# Antibody Fv designs against bacterial elongation factor Tu

Target, bacterial elongation factor Tu: MDDFSAYGLPHIKAEVNFLRTDDGGKNCPVRSGYRPNHLVKDDYLTSGTHQYLDKEWVYPGETACANIWFIMPEVYPHTMWPGRIFNLQEASRVVGTVKVLEVYEETLKAIP

Starting Fv, numbered sequentially along each chain: VH: QVQLQQWGAGLLKPSETLSLTCAVYGGSLRGYIWSWIRQPPGKGLEWIGEITYRGLTFYNPSLKSRVTISVDTSKNQFSLKLSSVTAADTAVYYCARDTQALIDDRTMNWGQGTLVTVSS VL: DVVMTQSPLSLPVTPGEPASISCRSSQSEWEIYTSGSLDWYLQKPGQSPQLLIYLVSKRSSGVPDRFSGSGSGTDFTLKISRVEAEDVGVYYCMQSSFFLQTFGQGTKVEIK

A model of the two together, with the target as the first chain:
């Protein structure tokens, strides 16, 4: 498994909630290294890599704490704040939600 | 319209450093994933690593100790260095631009490929 | 690493006939689902690879209708409804749902 410390400080820490399969979510689990899409603003999806801190495998219907590194933070500056919720997707398919807990990447921090 | 042109030395001795450059024409480095992929002769494709405009990198763990991918924003270029090469590193090396899987149409653009041969 | 296993590895075809290539994902002794980000590439003789299909079933711009992708979970298929001479080359599946992105071994399609 890859050593995530080599990627530097994550951009955010978040609570990731996966929809149950019966609610249209995935029919399989994920693990650290998962690279889903995030609907960080209207009509803009961006990839980010998840490191799950409290579980090896995260199943549909479960919630996990994650560090997330986004690929293009400079494209959606000032969009993150503690408590913000946005869609977790695989392309157009909603598979869950992300609730921001902490924002470490300065570019992403909302302006007070 | 985006074109990727790559160059670098094609013949190396063991222990030397492989160094390739990929120049991007007709487009910006910003907003895309920039990748290196290699293909040993007669074999399949192997992902080496990727970099973004601001320098965020992800590397294949089997190569991580020897690989460096860099971006030069002033020249609109990105590069690959692979240290301590052996015959096992003989391959065609490709650079590529990936728009990622977005809501819109995903596209990829590949460089022409560079054969790097490491003498035995 | 997620292992992508293609079948067949060699596929001789007659122009005008259909062709089908399968791809299956696994990690160690466990099945792992990659239905989020599964691509197909074609490398024609002497050329760089080109993207045909992404997200399991979406054709990249300029790819003819005779190419279609399907599948879910761990099992995926690329179909060519009527093979043309220009379709010869090596076809690769690739997953990018989990870091490290990994390719299948390739399927060589050639005219018999």
């Amino acid at each position: 498994m890859d050593d995530f410390s080599a990627y530097g400080l994550p951009h955010i820490k978040a609570e990731v909630n996966f929809l149950r399969t019966d609610d249209g979510g995935k029919n399989c689990p994920v693990r650290s290294g998962y690279r889903p899409n995030h609907l960080v603003k209207d009509d803009y999806l961006t990839s980010g890599t998840h490191q799950y801190l409290d579980k090896e495998w995260v199943y549909p219907g479960e919630t996990a704490c994650a560090n997330i590194w986004f690929i293009m933070p400079e494209v959606y500056p000032h969009t993150m704040w503690p408590g913000r919720i946005f869609n977790l997707q695989e392309a157009s398919r909603v598979v869950g939600t992300v609730k921001v807990l902490e924002v470490y990447e300065e570019t992403l921090k909302a302006i007070p | 319209q985006v074109q990727l042109q790559q160059w670098g030395a094609g013949l190396l001795k063991p222990s030397e450093t492989l160094s390739l450059t990929c120049a991007v024409y007709g487009g910006s480095l910003r907003g895309y994933i920039w990748s290196w992929i290699r293909q040993p002769p007669g074999k399949g494709l192997e992902w080496i690593g990727e970099i973004t405009y601001r320098g965020l990198t992800f590397y294949n763990p089997s190569l991580k100790s020897r690989v460096t991918i860099s971006v030069d924003t002033s020249k609109n270029q990105f590069s690959l260095k692979l240290s301590s090469v052996t015959a096992a590193d003989t391959a065609v090396y490709y650079c590529a631009r990936d728009t990622q899987a977005l809501i819109d149409d995903r596209t990829m653009n590949w460089g022409q490929g560079t054969l790097v041969t490491v003498s035995s | 690493d997620v292992v992508m296993t293609q079948s067949p590895l060699s596929l001789p075809v007659t122009p005008g006939e259909p062709a089908s290539i399968s791809c299956r994902s696994s990690q160690s002794e466990w099945e792992i689902y990659t239905s989020g980000s599964l691509d197909w590439y074609l490398q024609k003789p002497g050329q760089s690879p080109q993207l045909l299909i992404y997200l399991v079933s979406k054709r990249s711009s300029g790819v003819p209708d005779r190419f279609s992708g399907s599948g879910s979970g761990t099992d995926f298929t690329l179909k060519i409804s009527r093979v043309e001479a220009e379709d010869v080359g090596v076809y690769y599946c690739m997953q990018s749902s989990f870091f490290l992105q990994t390719f299948g071994q390739g399927t060589k399609v050639e005219i018999k």

All structures and binding changes were predicted by computation, and none was measured experimentally.

## Heavy-chain Q100F and light-chain W30R/L100P

Heavy-chain Q100, in CDR-H3, hydrogen-bonded to target S47, while light-chain W30 and L100 had no steady contacts. The predicted call on these replacements was far better, and the design became the incumbent. Heavy-chain F100 packed against target T46, S47 and I71, light-chain R30 met target W57, and light-chain P100 made no steady contact. Added packing plausibly helped, although no replacement could be credited alone.

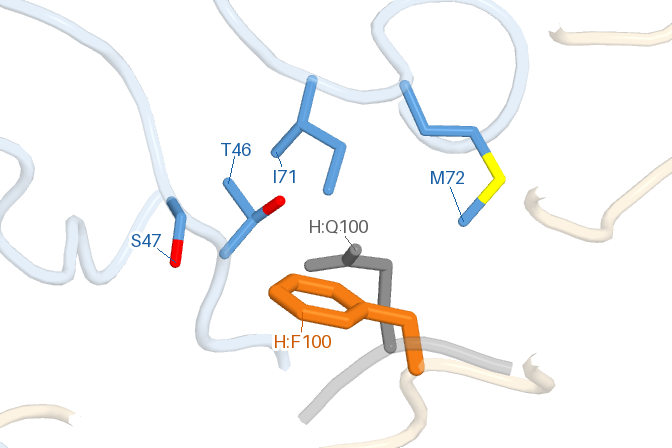
Heavy-chain Q100F near target T46, S47, I71 and M72, with the old side chain gray (overlaid on the new pose), the new one orange and target residues blue. These views use one predicted model apiece and draw its polar contacts as dashes; the text follows the consensus of the predictions, so the two can differ.

## Light-chain S35K/Q101R

Light-chain S35 hydrogen-bonded to target E90, and light-chain Q101 grazed target R35. With both replacements, the Fv was predicted to be a far weaker binder than the incumbent. It could not be placed confidently, so any cause, such as repulsion between the new arginine and target R35, remained speculative.

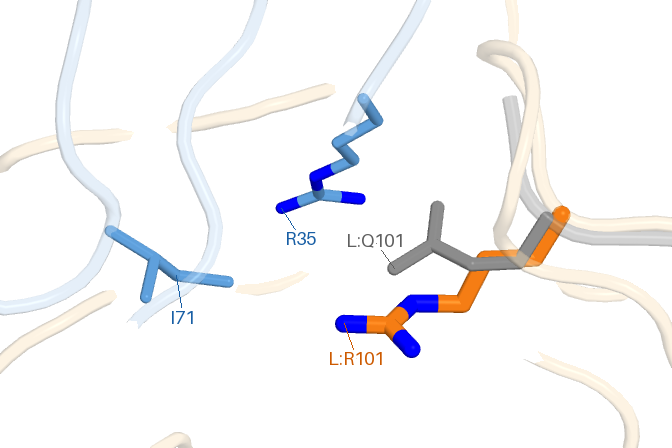
Light-chain Q101R with target R35 and I71.

## Heavy-chain I33L/Y53R/T57S

Heavy-chain I33, in CDR-H1, packed against target I71 and M72; heavy-chain Y53 and T57 brushed target E74 and Y7, respectively. The variant's modelled grip loosened greatly, and the incumbent stayed. The leucine kept target I71 but lost M72, while the other positions remained marginal. Isoleucine's shape may have suited this hydrophobic patch better, but that replacement was not isolated.

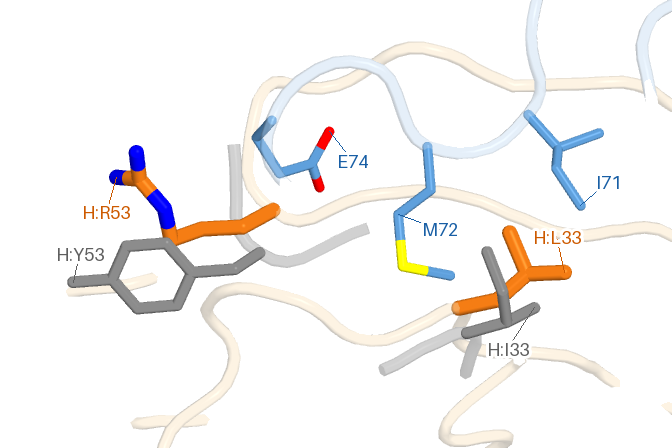
Heavy-chain I33L/Y53R with target I71, M72 and E74.

## Light-chain Y33D/S97T

Light-chain Y33, in CDR-L1, rested on target C28, and light-chain S97, in CDR-L3, shared a backbone hydrogen bond with target R35. The pair boosted predicted binding and was carried forward. The aspartate retained target C28 and formed a salt bridge with K26, despite lying near the like-charged E90. The threonine kept the backbone bond and added packing on target Y34. Either gain could have contributed.

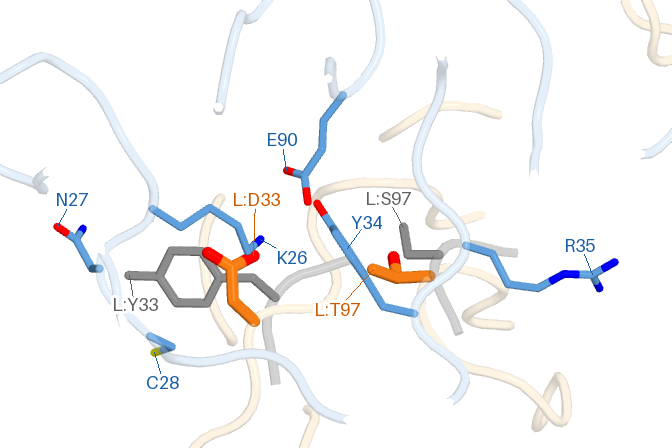
Light-chain Y33D/S97T with target K26, C28, Y34, R35 and E90.

## Heavy-chain R54Y/L56Y and light-chain G36R

In CDR-H2, heavy-chain R54 lay against target E74 and heavy-chain L56 against I71; light-chain G36 barely reached target E90. The computed verdict was worse than the incumbent. Heavy-chain Y54 kept target E74, while heavy-chain Y56 shifted to H11, P73 and E105. Light-chain R36 hydrogen-bonded to target S47 and the R35 backbone. Packing on target A91 disappeared elsewhere, suggesting that the added bulk may have unsettled the fit.

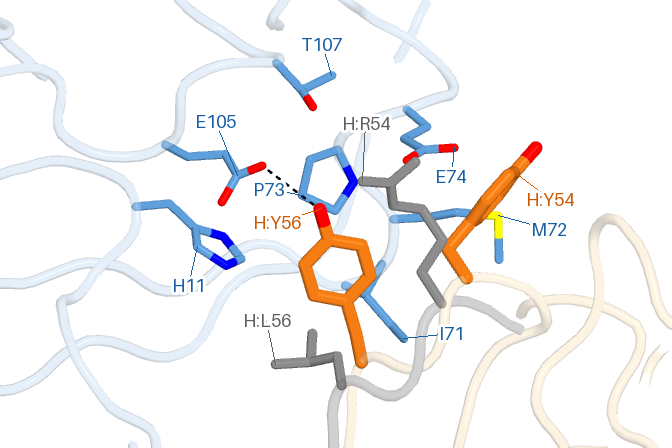
Heavy-chain R54Y/L56Y with target H11, I71, P73, E74 and E105.

## Light-chain E31D

Light-chain E31 made only glancing contact with target C28. With aspartate there, the Fv was expected to bind much like the incumbent, which was retained. The shorter side chain kept the charge and the marginal contact, consistent with the neutral result.

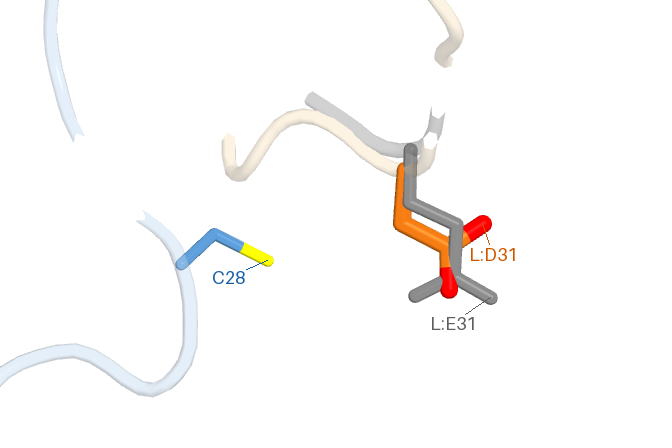
Light-chain E31D with target C28.

## Heavy-chain G31I

Heavy-chain G31, in CDR-H1, scarcely touched target M72. The variant's predicted grip neither tightened nor loosened appreciably, and it was not adopted. Isoleucine packed against target M72, but light-chain L55 lost target A91, so the changes may have offset each other.

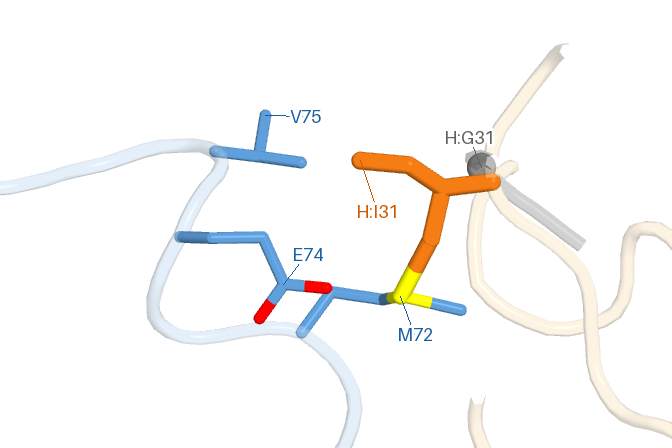
Heavy-chain G31I with target M72, E74 and V75.

## Heavy-chain F100L

In the incumbent, heavy-chain F100 packed against target S47. Leucine left computed binding about as it was, and phenylalanine stayed. The smaller residue only skimmed target S47, suggesting that neither the ring nor close packing there was essential.

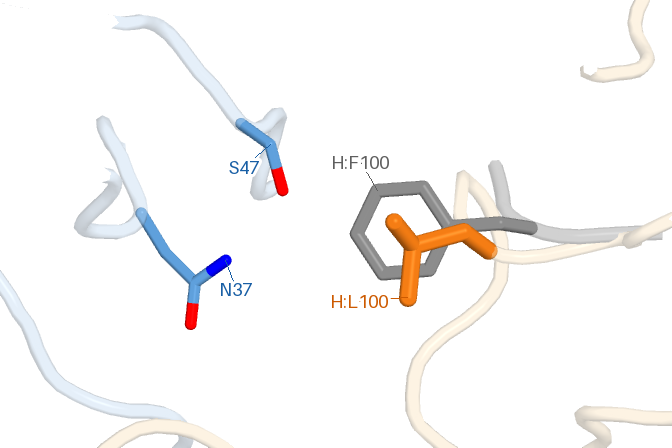
Heavy-chain F100L with target N37 and S47.

## Heavy-chain R54H and light-chain T97F

Heavy-chain R54 contacted target E74, while light-chain T97 packed on target Y34 and bonded to the R35 backbone. The prediction came out worse, leaving the incumbent in place. The histidine hydrogen-bonded to target E74, and the phenylalanine kept the backbone bond while extending to target P36 and E90. However, light-chain L55 lost target A91 and light-chain F99 lost R35. Crowding by the ring or removal of a positive charge beside target E74 might have been responsible.

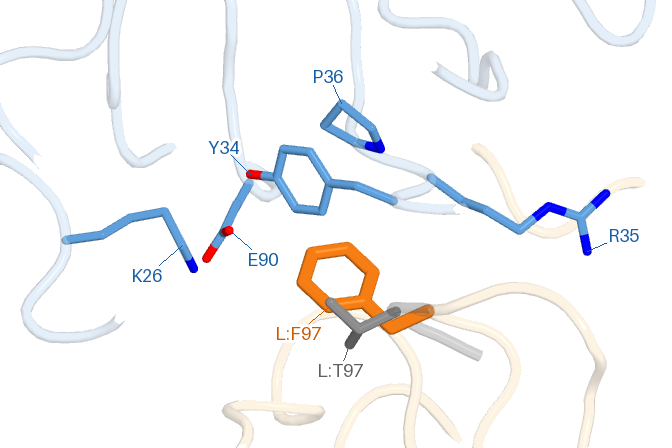
Light-chain T97F with target K26, Y34, R35, P36 and E90.

## Heavy-chain R54E/T57H and light-chain F98D

Heavy-chain R54 lay on target E74, heavy-chain T57 grazed target Y7, and light-chain F98 packed against target V30, R31 and Y34. These replacements produced a far weaker predicted binder and were discarded. Light-chain D98 exchanged that packing for a salt bridge with target R31, heavy-chain E54 sat near the like-charged target E74, and heavy-chain H57 remained peripheral. Lost aromatic packing and charge repulsion were both plausible causes.

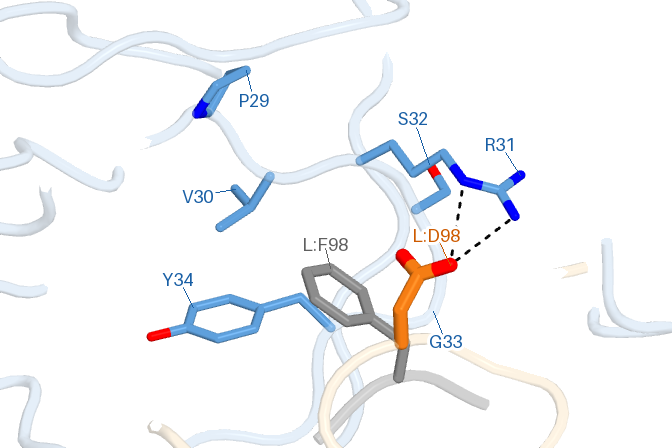
Light-chain F98D with target V30, R31 and Y34.

## Light-chain E31F

Light-chain E31 lay at the edge of the interface, just reaching target C28. The modelled grip loosened with phenylalanine, and glutamate was kept. The ring found no steady partner. Heavy-chain I103 lost target A91, but this also occurred with the neutral E31D, so the contacts did not explain the decline.

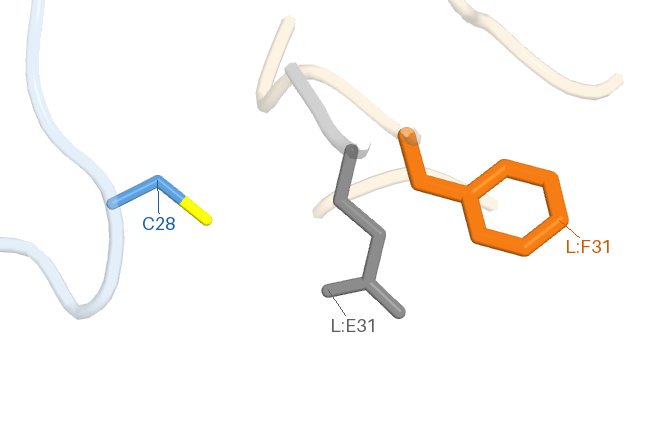
Light-chain E31F with target C28.

## Heavy-chain F58I

Heavy-chain F58, in CDR-H2, packed against target Y7, T49 and W69. Isoleucine sharply reduced predicted binding relative to the incumbent and was rejected. It retained only target Y7, and a new salt bridge between heavy-chain K64 and target D3 did not compensate. The broad ring was probably needed to span this largely aromatic patch.

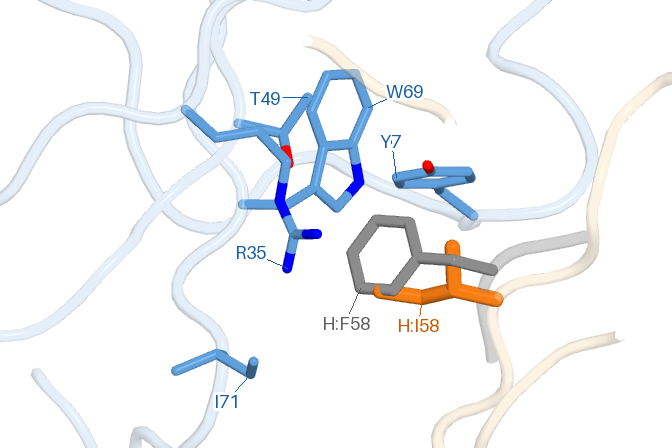
Heavy-chain F58I with target Y7, T49 and W69.

## Heavy-chain I103L and light-chain F98S

Heavy-chain I103, in CDR-H3, touched target L45 and A91, while light-chain F98 covered target V30, R31 and Y34. The computed call was far worse, and the incumbent stood. The leucine packed along target D43, Y44 and L45, but the serine made only faint contacts, and neighboring light-chain hydrogen bonds to target R31 vanished. As in the F98D design, losing the ring was a likely but unisolated cause.

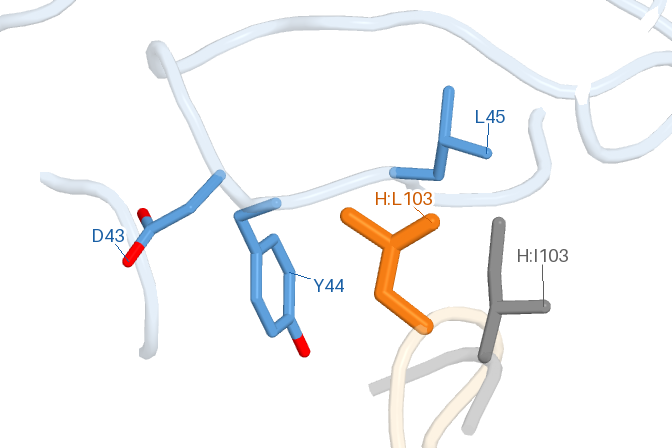
Heavy-chain I103L with target D43, Y44 and L45, the old binder overlaid on the new pose.

## Heavy-chain G31S and light-chain G36L

Heavy-chain G31 and light-chain G36 lightly touched target M72 and E90, respectively. With both replaced, the Fv was predicted to bind about as well as the incumbent, which remained. The serine stayed marginal. The leucine packed on target P36 and E90, a gain perhaps cancelled by light-chain L55 losing target A91.

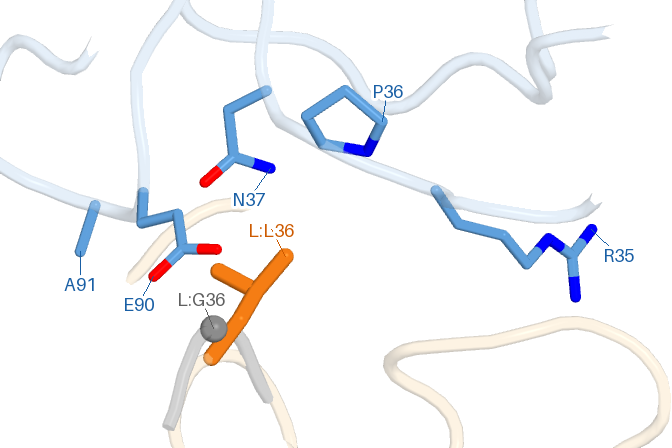
Light-chain G36L with target P36, E90 and A91.

## Light-chain F99L

Light-chain F99, in CDR-L3, packed against target Y7, G33 and R35 and made backbone hydrogen bonds to R31 and G33. The predicted grip tightened with leucine, and this design became the incumbent. Leucine preserved the bonds and the packing on target R35 but gave up that on Y7 and G33, while light-chain Q27 gained target W57. The smaller residue may have let the loop settle, although the contacts offered no clear explanation.

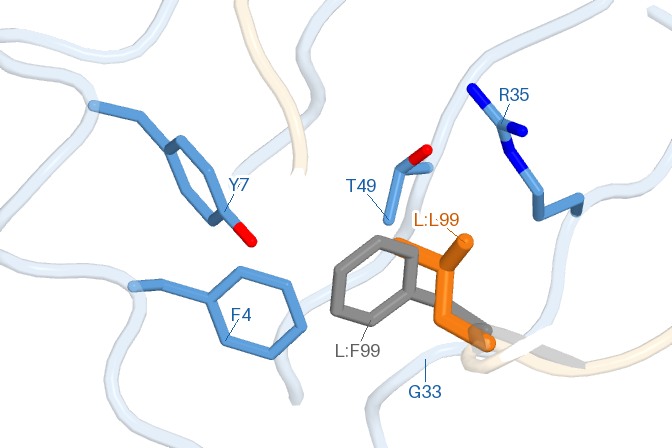
Light-chain F99L with target Y7, G33 and R35.

## What the predictions favored

The best design combined heavy-chain Q100F with light-chain W30R/Y33D/S97T/F99L/L100P. It had a confidently modelled interface and was predicted to bind far better than the starting Fv.

Its sequence was: VH: QVQLQQWGAGLLKPSETLSLTCAVYGGSLRGYIWSWIRQPPGKGLEWIGEITYRGLTFYNPSLKSRVTISVDTSKNQFSLKLSSVTAADTAVYYCARDTFALIDDRTMNWGQGTLVTVSS VL: DVVMTQSPLSLPVTPGEPASISCRSSQSEREIDTSGSLDWYLQKPGQSPQLLIYLVSKRSSGVPDRFSGSGSGTDFTLKISRVEAEDVGVYYCMQSTFLPQTFGQGTKVEIK

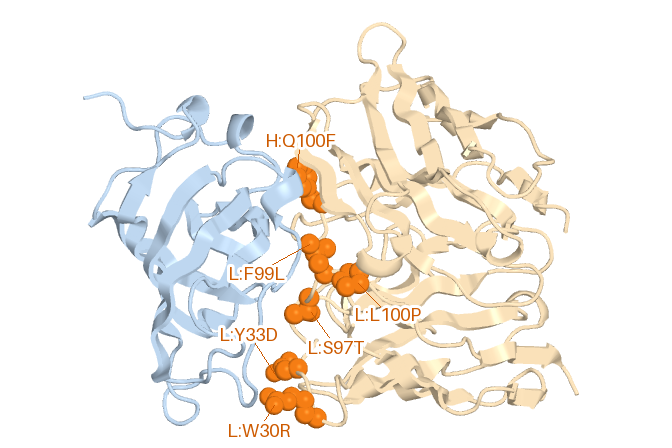
The final complex, with the target pale blue, the binder pale orange and side chains that differ from the start as orange spheres.

The predictions most clearly favored an aromatic ring at heavy-chain 58, spanning target Y7, T49 and W69. They also supported phenylalanine at light-chain 98 against target V30, R31 and Y34, flanked by threonine at 97 and leucine at 99, whose backbones bonded to the same target loop. Heavy-chain 100 accepted either phenylalanine or leucine.

The best design also placed heavy-chain I33 on target I71 and light-chain R30 and I32 on target W57. Its charges were largely complementary: heavy-chain E50 with target R35, heavy-chain R54 beside target E74, and light-chain D33 with target K26. These features were not tested individually.

The predictions disfavored isoleucine at heavy-chain 58 and phenylalanine at light-chain 31. On evidence from combined replacements only, they also argued against small polar residues at light-chain 98, replacing heavy-chain R54, and paired positive charges at light-chain 35 and 101. Extra packing from heavy-chain 31 or light-chain 36 brought no predicted benefit.